# Designing a minibinder for a Rieske domain-containing protein from Pteriomorphia

Target sequence: MAEPRDVPKPEVEEENKWRYVGEVKELNKKKCHHVHAKSGKKYDVALFCDEGKFYAISAWCSHMGGPLYHGQIEDYNGRCHVMCPWHAYMFDLKTGTNDLGLQQDIYEIKFEKGQLYIQHDSELSLGSYVITCPVK

Starting binder: GILRPEQKEELREIFESPSKKERRRRLRDFFIKHREEHQHTPYFGYMYRALIAAVDTKRRDLFERILQ

Predicted complex (target, then binder):
Amino acid sequence: MAEPRDVPKPEVEEENKWRYVGEVKELNKKKCHHVHAKSGKKYDVALFCDEGKFYAISAWCSHMGGPLYHGQIEDYNGRCHVMCPWHAYMFDLKTGTNDLGLQQDIYEIKFEKGQLYIQHDSELSLGSYVITCPVK
Amino acid sequence: GILRPEQKEELREIFESPSKKERRRRLRDFFIKHREEHQHTPYFGYMYRALIAAVDTKRRDLFERILQ
């Protein structure tokens, strides 16, 4: 059986693509957004906005899974950090590191025509993904 | 709650700092200083977030309510 090249591939997520998140002027209205990953909540992103700069960091604190998008942004040692709301561990928003050896994943961001994109293996959304019921 | 009485007094002394900048800096340092003993509950950092508004506006009623 031959596989023709013109059989369309599913329009599914490709690894490490630029994923649309939202309009910059709308995202600027809040200091943080919980960005949901279609592939699973462990891949969710906390998107921070501080003084017009954006930072994308993995959503769940590497200590015990606390929600970093509930955390407080801090100017600490001249660098932007987030303090986790569970146990007050702080992470540098550029590097994902802290003084105690914990590490958060950091995601690249780009801007195009007033829109913000995150480089990510999964489709991203500001809204929760809906679980579809099976068809009978 | 989760705070020892001497920690509550430490926070009251921080609240009395005369400048907004100093109150915020000392509040953050308090949470960094004491976080190791509070790893048994996921609420310690939330208390920092709650206290920020009280120390920024110097609202003693809000501050004391959170310490309870």
């Amino acid at each position: 059986m031959a596989e023709p090249r013109d059989v369309p591939k599913p329009e599914v997520e490709e690894e490490n693509k630029w994923r649309y998140v939202g309009e910059v002027k709308e995202l600027n209205k809040k200091k943080c957004h919980h960005v949901h990953a279609k592939s699973g909540k462990k891949y969710d992103v906390a998107l921070f906005c501080d003084e017009g700069k954006f930072y994308a960091i993995s959503a769940w604190c590497s200590h015990m899974g606390g929600p970093l998008y509930h955390g407080q942004i801090e100017d600490y040692n001249g660098r932007c950090h987030v303090m986790c709301p569970w146990h007050a561990y702080m992470f540098d928003l550029k590097t994902g590191t802290n003084d105690l050896g914990l590490q958060q994943d950091i995601y690249e961001i780009k801007f195009e025509k007033g829109q913000l994109y995150i480089q990510h293996d999964s489709e991203l959304s500001l809204g929760s993904y809906v679980i579809t019921c099976p068809v009978k | 709650g989760i705070l020892r009485p001497e920690q509550k007094e430490e926070l009251r002394e921080i609240f009395e700092s005369p400048s907004k900048k100093e109150r915020r800096r000392r509040l953050r340092d308090f949470f960094i200083k004491h976080r190791e003993e509070h790893q048994h509950t996921p609420y310690f950092g939330y208390m920092y977030r709650a206290l920020i508004a009280a120390v920024d506006t110097k609202r003693r009623d809000l501050f004391e309510r959170i310490l309870q």

All structures and outcomes here were computed rather than measured, and real binding may differ.

## 1. p.Tyr48Lys

With p.Tyr48Lys, predicted binding deteriorated sharply relative to the starting design. The binder's Tyr48, in helix 3, had rested against target Gln72, Glu74 and Met83 and hydrogen-bonded to Glu74. The lysine variant could not be placed reliably. Lysine could in principle pair with glutamate, but its slender chain probably could not replace the broad ring.

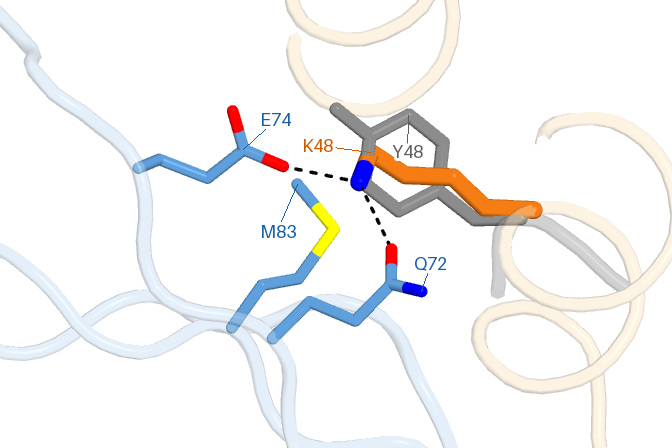
The p.Tyr48Lys change beside target Gln72, Glu74 and Met83, with the old side chain gray, the new one orange and target residues blue. Here and below, any dashes link polar atoms that lie close in one sampled model; the discussion ignores those that don't recur across predictions.

## 2. p.Phe44Asn

Adding p.Phe44Asn was expected to make binding much weaker. Either residue at this helix 3 position made a backbone hydrogen bond with target Trp86. Binder Tyr43 gained a similar bond, while binder Gln39 lost target His63 and Tyr89. The hydrophobic ring may have supported the neighboring loop in a way a small amide could not.

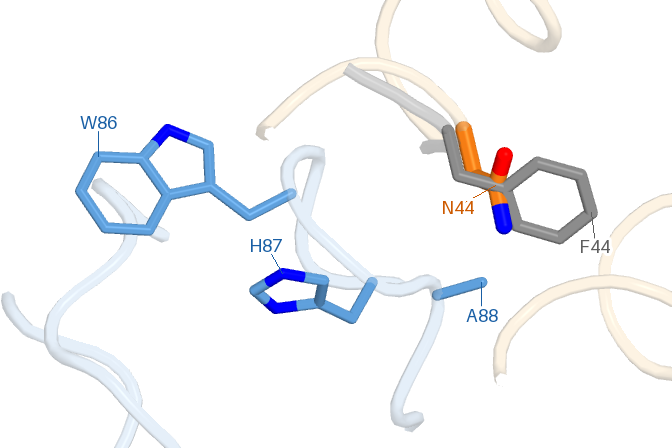
The p.Phe44Asn change with target Trp86, His87 and Ala88.

## 3. p.His38Phe

Engineered into the incumbent, p.His38Phe loosened modelled binding greatly. Both side chains, in helix 2, only grazed target His87. Elsewhere, binder Arg24 lost its salt bridge to target Glu74, and binder Gln39 no longer leaned against target His63. The local contacts did not explain so large a penalty.

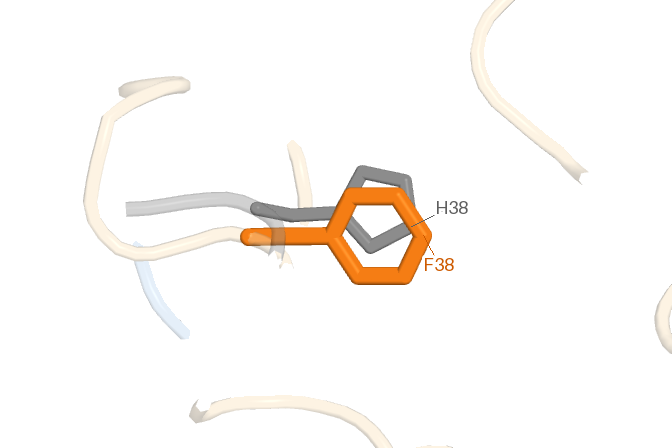
The p.His38Phe change, with no target residue near enough to draw.

## 4. p.Gly45Arg

Versus the incumbent, p.Gly45Arg was predicted to bind far worse. Binder Gly45, in helix 3, had hydrogen-bonded to the backbone of target Pro85 and Trp86; with arginine, no dependable complex emerged. Main chains approaching this closely probably left no room for a long side chain.

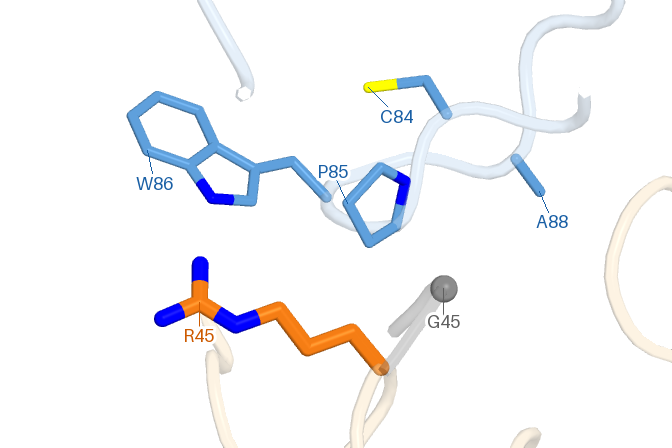
The p.Gly45Arg change with target Cys84, Pro85, Trp86 and Ala88.

## 5. p.Tyr43Arg

For p.Tyr43Arg, computed binding deteriorated. This binder loop position lay at the fringe of target Pro85 and Trp86 with either residue, but binder Thr41 lost its backbone hydrogen bond to target His87. An aromatic ring may have suited the loop better than a flexible, charged chain, though direct contacts offered little evidence.

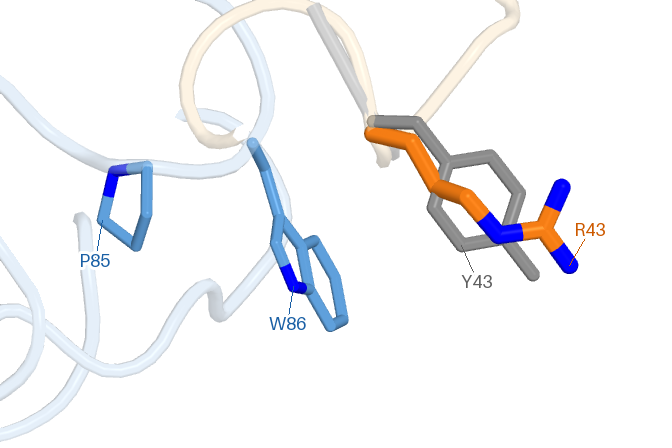
The p.Tyr43Arg change with target Pro85 and Trp86.

## 6. p.Tyr46Val

Introducing p.Tyr46Val was expected to weaken binding severely. Binder Tyr46, in helix 3, had covered target His70, Pro85 and Trp86, hydrogen-bonding to His70 and, through its backbone, to Pro85. The valine variant's placement was uncertain. Short, branched and lacking a hydroxyl, valine presumably could not span these target rings.

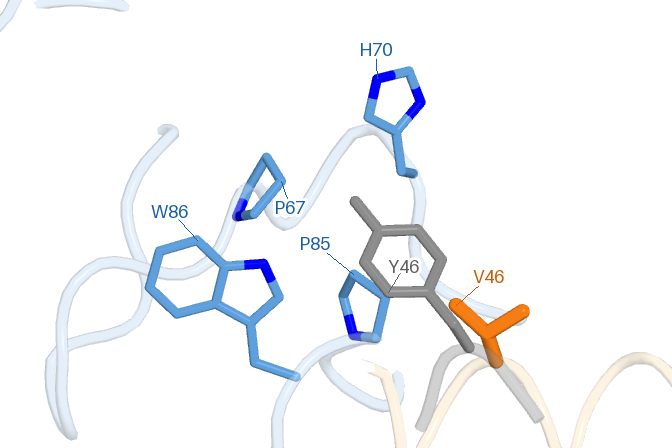
The p.Tyr46Val change with target Pro67, His70, Pro85 and Trp86.

## 7. p.Pro42Ser

The p.Pro42Ser change roughly preserved predicted binding, and the incumbent stayed. Serine lay against target Trp86 as the binder's loop proline had, suggesting that proline's rigidity was dispensable. Binder Gln39 lost its contacts with target His63 at no evident cost.

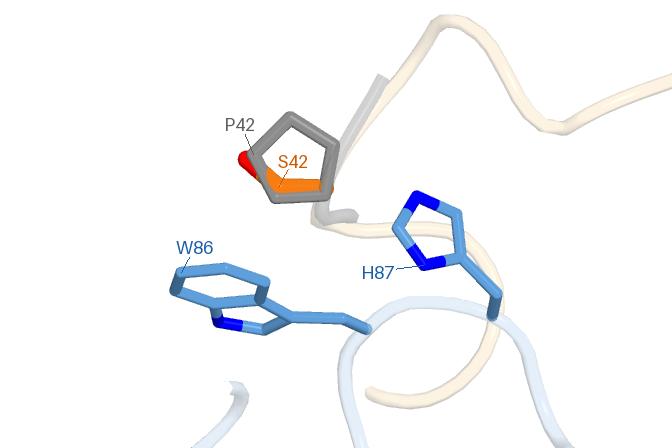
The p.Pro42Ser change with target Trp86 and His87.

## 8. p.Arg49Tyr

Versus the incumbent, p.Arg49Tyr was predicted to bind better, and it was carried forward. Binder Arg49, in helix 3, had lain against target His70 and hydrogen-bonded to its backbone. Tyrosine instead settled against target Gly71, Gln72, Met83 and Pro85, with hydrogen bonds to the backbone of Gln72 and Met83.

A ring tipped with a hydroxyl seemed to suit this mix of nonpolar surface and exposed main chain. That apparently outweighed losses in binder helix 2: Arg24's salt bridge to target Glu74, and Arg28's packing against Glu74 and bond to the target Asp75 backbone.

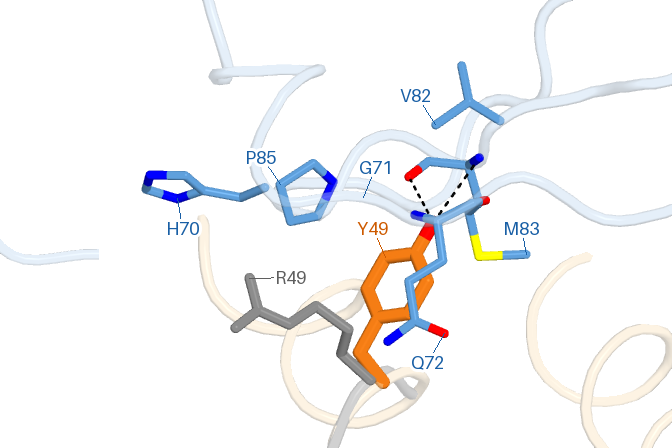
The p.Arg49Tyr change with target His70, Gly71, Gln72, Val82, Met83 and Pro85.

## 9. p.Arg28Phe

With p.Arg28Phe, modelled binding deteriorated markedly against the new incumbent. Binder Arg28 had formed a salt bridge with target Glu74 and rested against Tyr76 and Met90. Phenylalanine touched all of these and Met83, but offered no polar bond.

Binder Tyr43 and Phe44 gained contacts with target Trp86 and His87, respectively, while binder Phe31 lost target Met83 and binder Arg35 lost target Ala88. The rigid ring may have unseated helix 2.

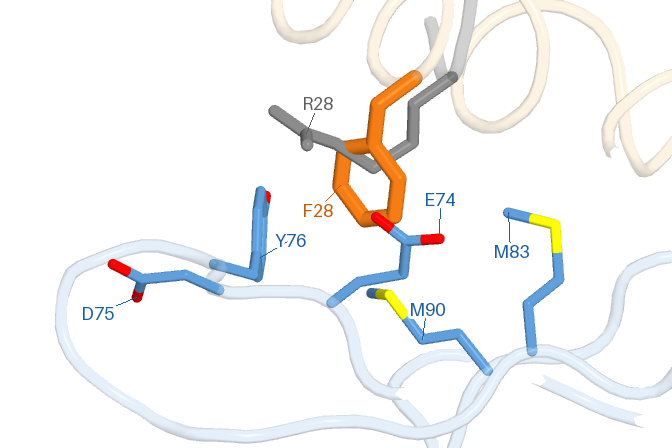
The p.Arg28Phe change with target Glu74, Asp75, Tyr76, Met83 and Met90.

## 10. p.Pro42Ile

Adding p.Pro42Ile was expected to make little difference to binding, and proline was retained. Isoleucine kept the contact with target Trp86, and nothing else shifted. Together with serine, this suggested a loop position tolerant of both polar and hydrophobic side chains.

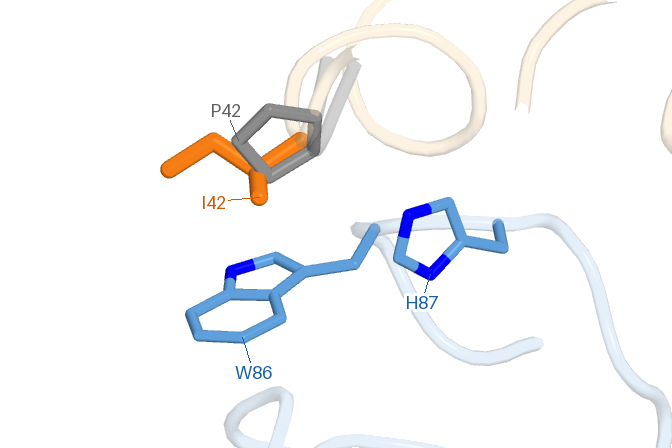
The p.Pro42Ile change with target Trp86 and His87.

## 11. p.Arg28Gln

Engineered into the incumbent, p.Arg28Gln tightened predicted binding and was kept alongside Tyr49. Glutamine gave up the salt bridge to target Glu74, retained target Tyr76 and Met90, and hydrogen-bonded to the target Asp75 backbone.

Binder Arg24 resumed its pairing with target Glu74 and binder Phe31 reached target Ala88, although binder Ile32 lost target Met90. A neutral amide may have supplied a useful polar bond without competing with Arg24 for the glutamate.

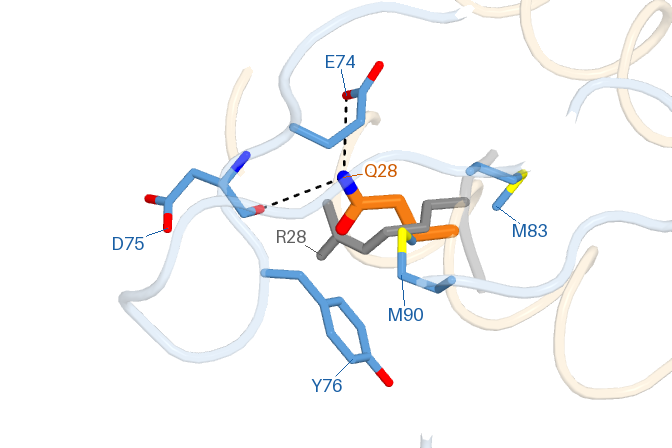
The p.Arg28Gln change with target Glu74, Asp75, Tyr76, Met83 and Met90.

## 12. p.Gln28Leu

Versus this incumbent, p.Gln28Leu was computed to bind worse. Leucine still met target Tyr76 and Met90 but could not hydrogen-bond to Asp75, and binder Phe31 lost target Met83 and Ala88. As with phenylalanine, hydrophobic contact alone seemed insufficient here.

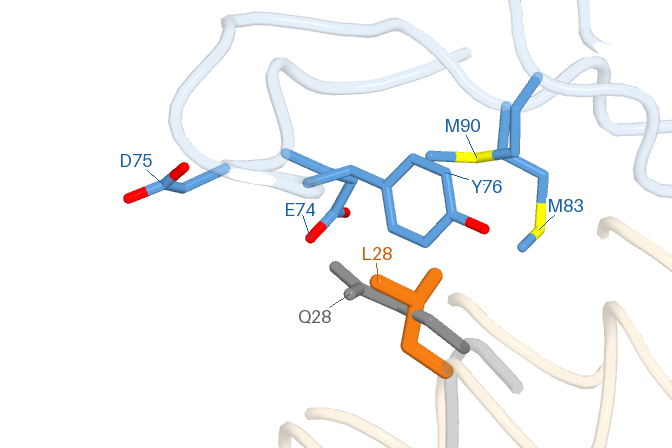
The p.Gln28Leu change with target Glu74, Asp75, Tyr76, Met83 and Met90.

## 13. p.Arg35Lys

For p.Arg35Lys, predicted binding fell steeply. Binder Arg35, in helix 2, had lain along target Ala88 and Tyr89, hydrogen-bonded to the Ala88 backbone and formed a salt bridge with Asp99. Lysine kept the charge but yielded no trustworthy arrangement of the complex. Arginine's flat guanidinium, able to bond in several directions, was probably what mattered.

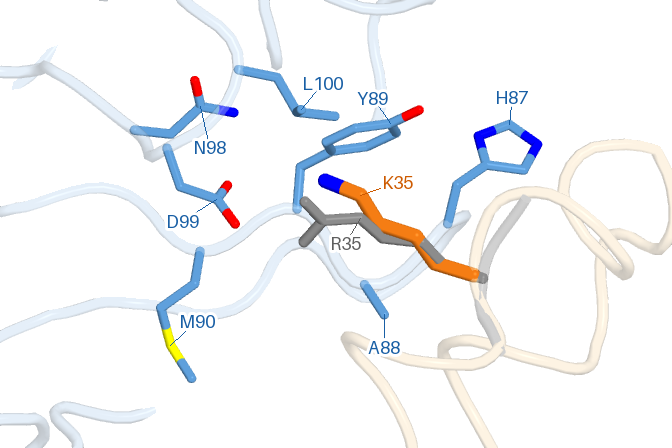
The p.Arg35Lys variant laid onto the earlier design's pose, with target His87, Ala88, Tyr89, Met90, Asn98, Asp99 and Leu100.

## 14. p.Tyr43Trp

Introducing p.Tyr43Trp was expected to leave binding about the same, so tyrosine stayed. Tryptophan likewise only brushed target Pro85 and Trp86. Binder Asp29 gained a hydrogen bond to target Tyr76, while binder Thr41 and Pro42 lost target His87 and Trp86, respectively. Since the Thr41 bond had also vanished with arginine, its loss alone was unlikely to explain that earlier penalty.

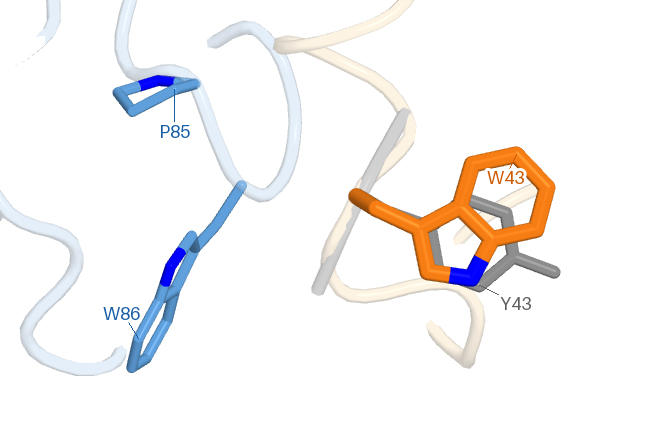
The p.Tyr43Trp change with target Pro85 and Trp86.

## 15. p.Gln28Asn

In the incumbent, p.Gln28Asn loosened modelled binding drastically. Asparagine still touched target Tyr76 and Met90, but the bond to the Asp75 backbone disappeared, as did binder Phe31's contact with target Ala88. One methylene shorter, the amide apparently could not reach its partner.

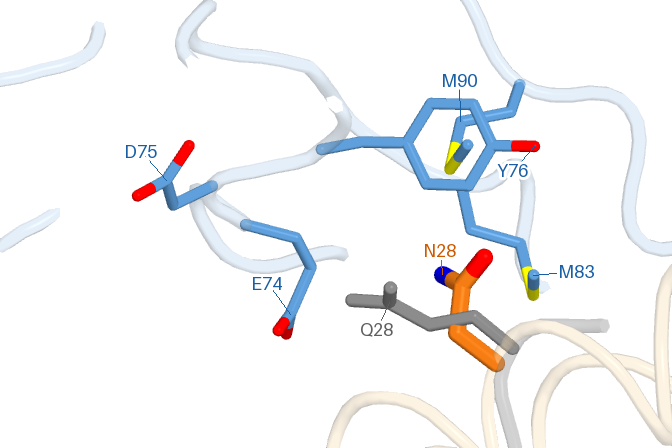
The p.Gln28Asn change with target Glu74, Asp75, Tyr76, Met83 and Met90.

## 16. p.Phe44Met

Versus the incumbent, p.Phe44Met was predicted to bind much worse. Methionine kept the backbone bond to target Trp86 but lost phenylalanine's contact with target Ala88. Binder Phe31 lost Ala88 too, and binder Arg35 lost its bond there while gaining target Leu100. Binder Thr41 let go of target His87. Taken with asparagine, this suggested that the ring's shape organized the region, beyond mere hydrophobicity.

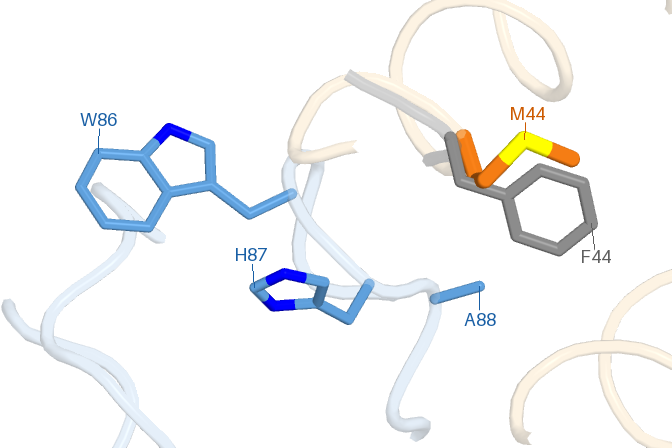
The p.Phe44Met change with target Trp86, His87 and Ala88.

## 17. p.Ile32Trp

With p.Ile32Trp, computed binding deteriorated substantially. Binder Ile32, in helix 2, had rested against target Tyr76; tryptophan instead met target Tyr89, Met90, Asn98 and Leu100. Binder Gln28 lost target Met90, and binder Arg35 lost target Ala88. The bulky indole probably gained its surface by displacing useful neighbors.

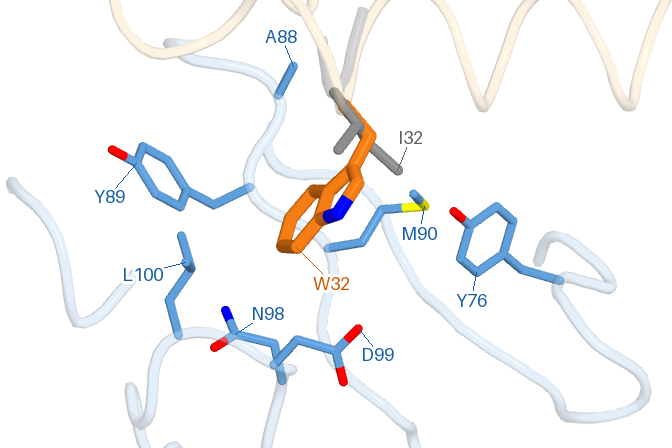
The p.Ile32Trp change with target Tyr76, Ala88, Tyr89, Met90, Asn98, Asp99 and Leu100.

## The final design and what the target favors

The best design carried p.Arg28Gln + p.Arg49Tyr. It was predicted to bind far better than the starting design, with a confidently modelled interface.

Final binder: GILRPEQKEELREIFESPSKKERRRRLQDFFIKHREEHQHTPYFGYMYYALIAAVDTKRRDLFERILQ

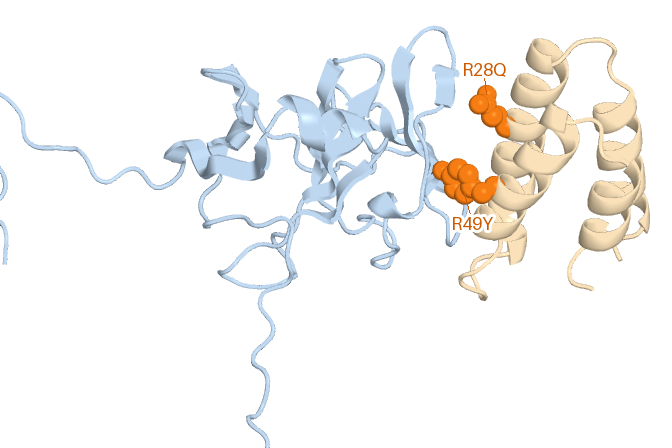
The whole final complex, with the target pale blue, the binder pale orange and the side chains that differ from the start as orange spheres.

In binder helix 3, the predictions favored Gly45 for a close backbone approach to target Pro85 and Trp86, surrounded by aromatics. Phe44 met target Ala88, Tyr46 covered target His70, Pro85 and Trp86, and Tyr48 engaged target Glu74 and Met83. Tyr49 combined ring packing with hydrogen bonds to the target backbone at Gln72 and Met83.

In binder helix 2, they favored reach and polar geometry: glutamine at 28 for the target Asp75 backbone, and arginine at 35 for target Ala88 and Asp99. A modest hydrophobic residue at 32 suited target Tyr76. Binder Arg24 and Phe31 added contacts but were never varied. In the binder loop, position 42 was permissive, and 43 accepted either aromatic tried.

The predictions argued against a long side chain at binder position 45, removing the rings at 44, 46 or 48, and hydrophobic or shortened residues at 28. They also disfavored tryptophan at 32, lysine at 35, phenylalanine at 38 and arginine at 43. Extra contact surface tended not to help when it cost the binder its hold around target Ala88.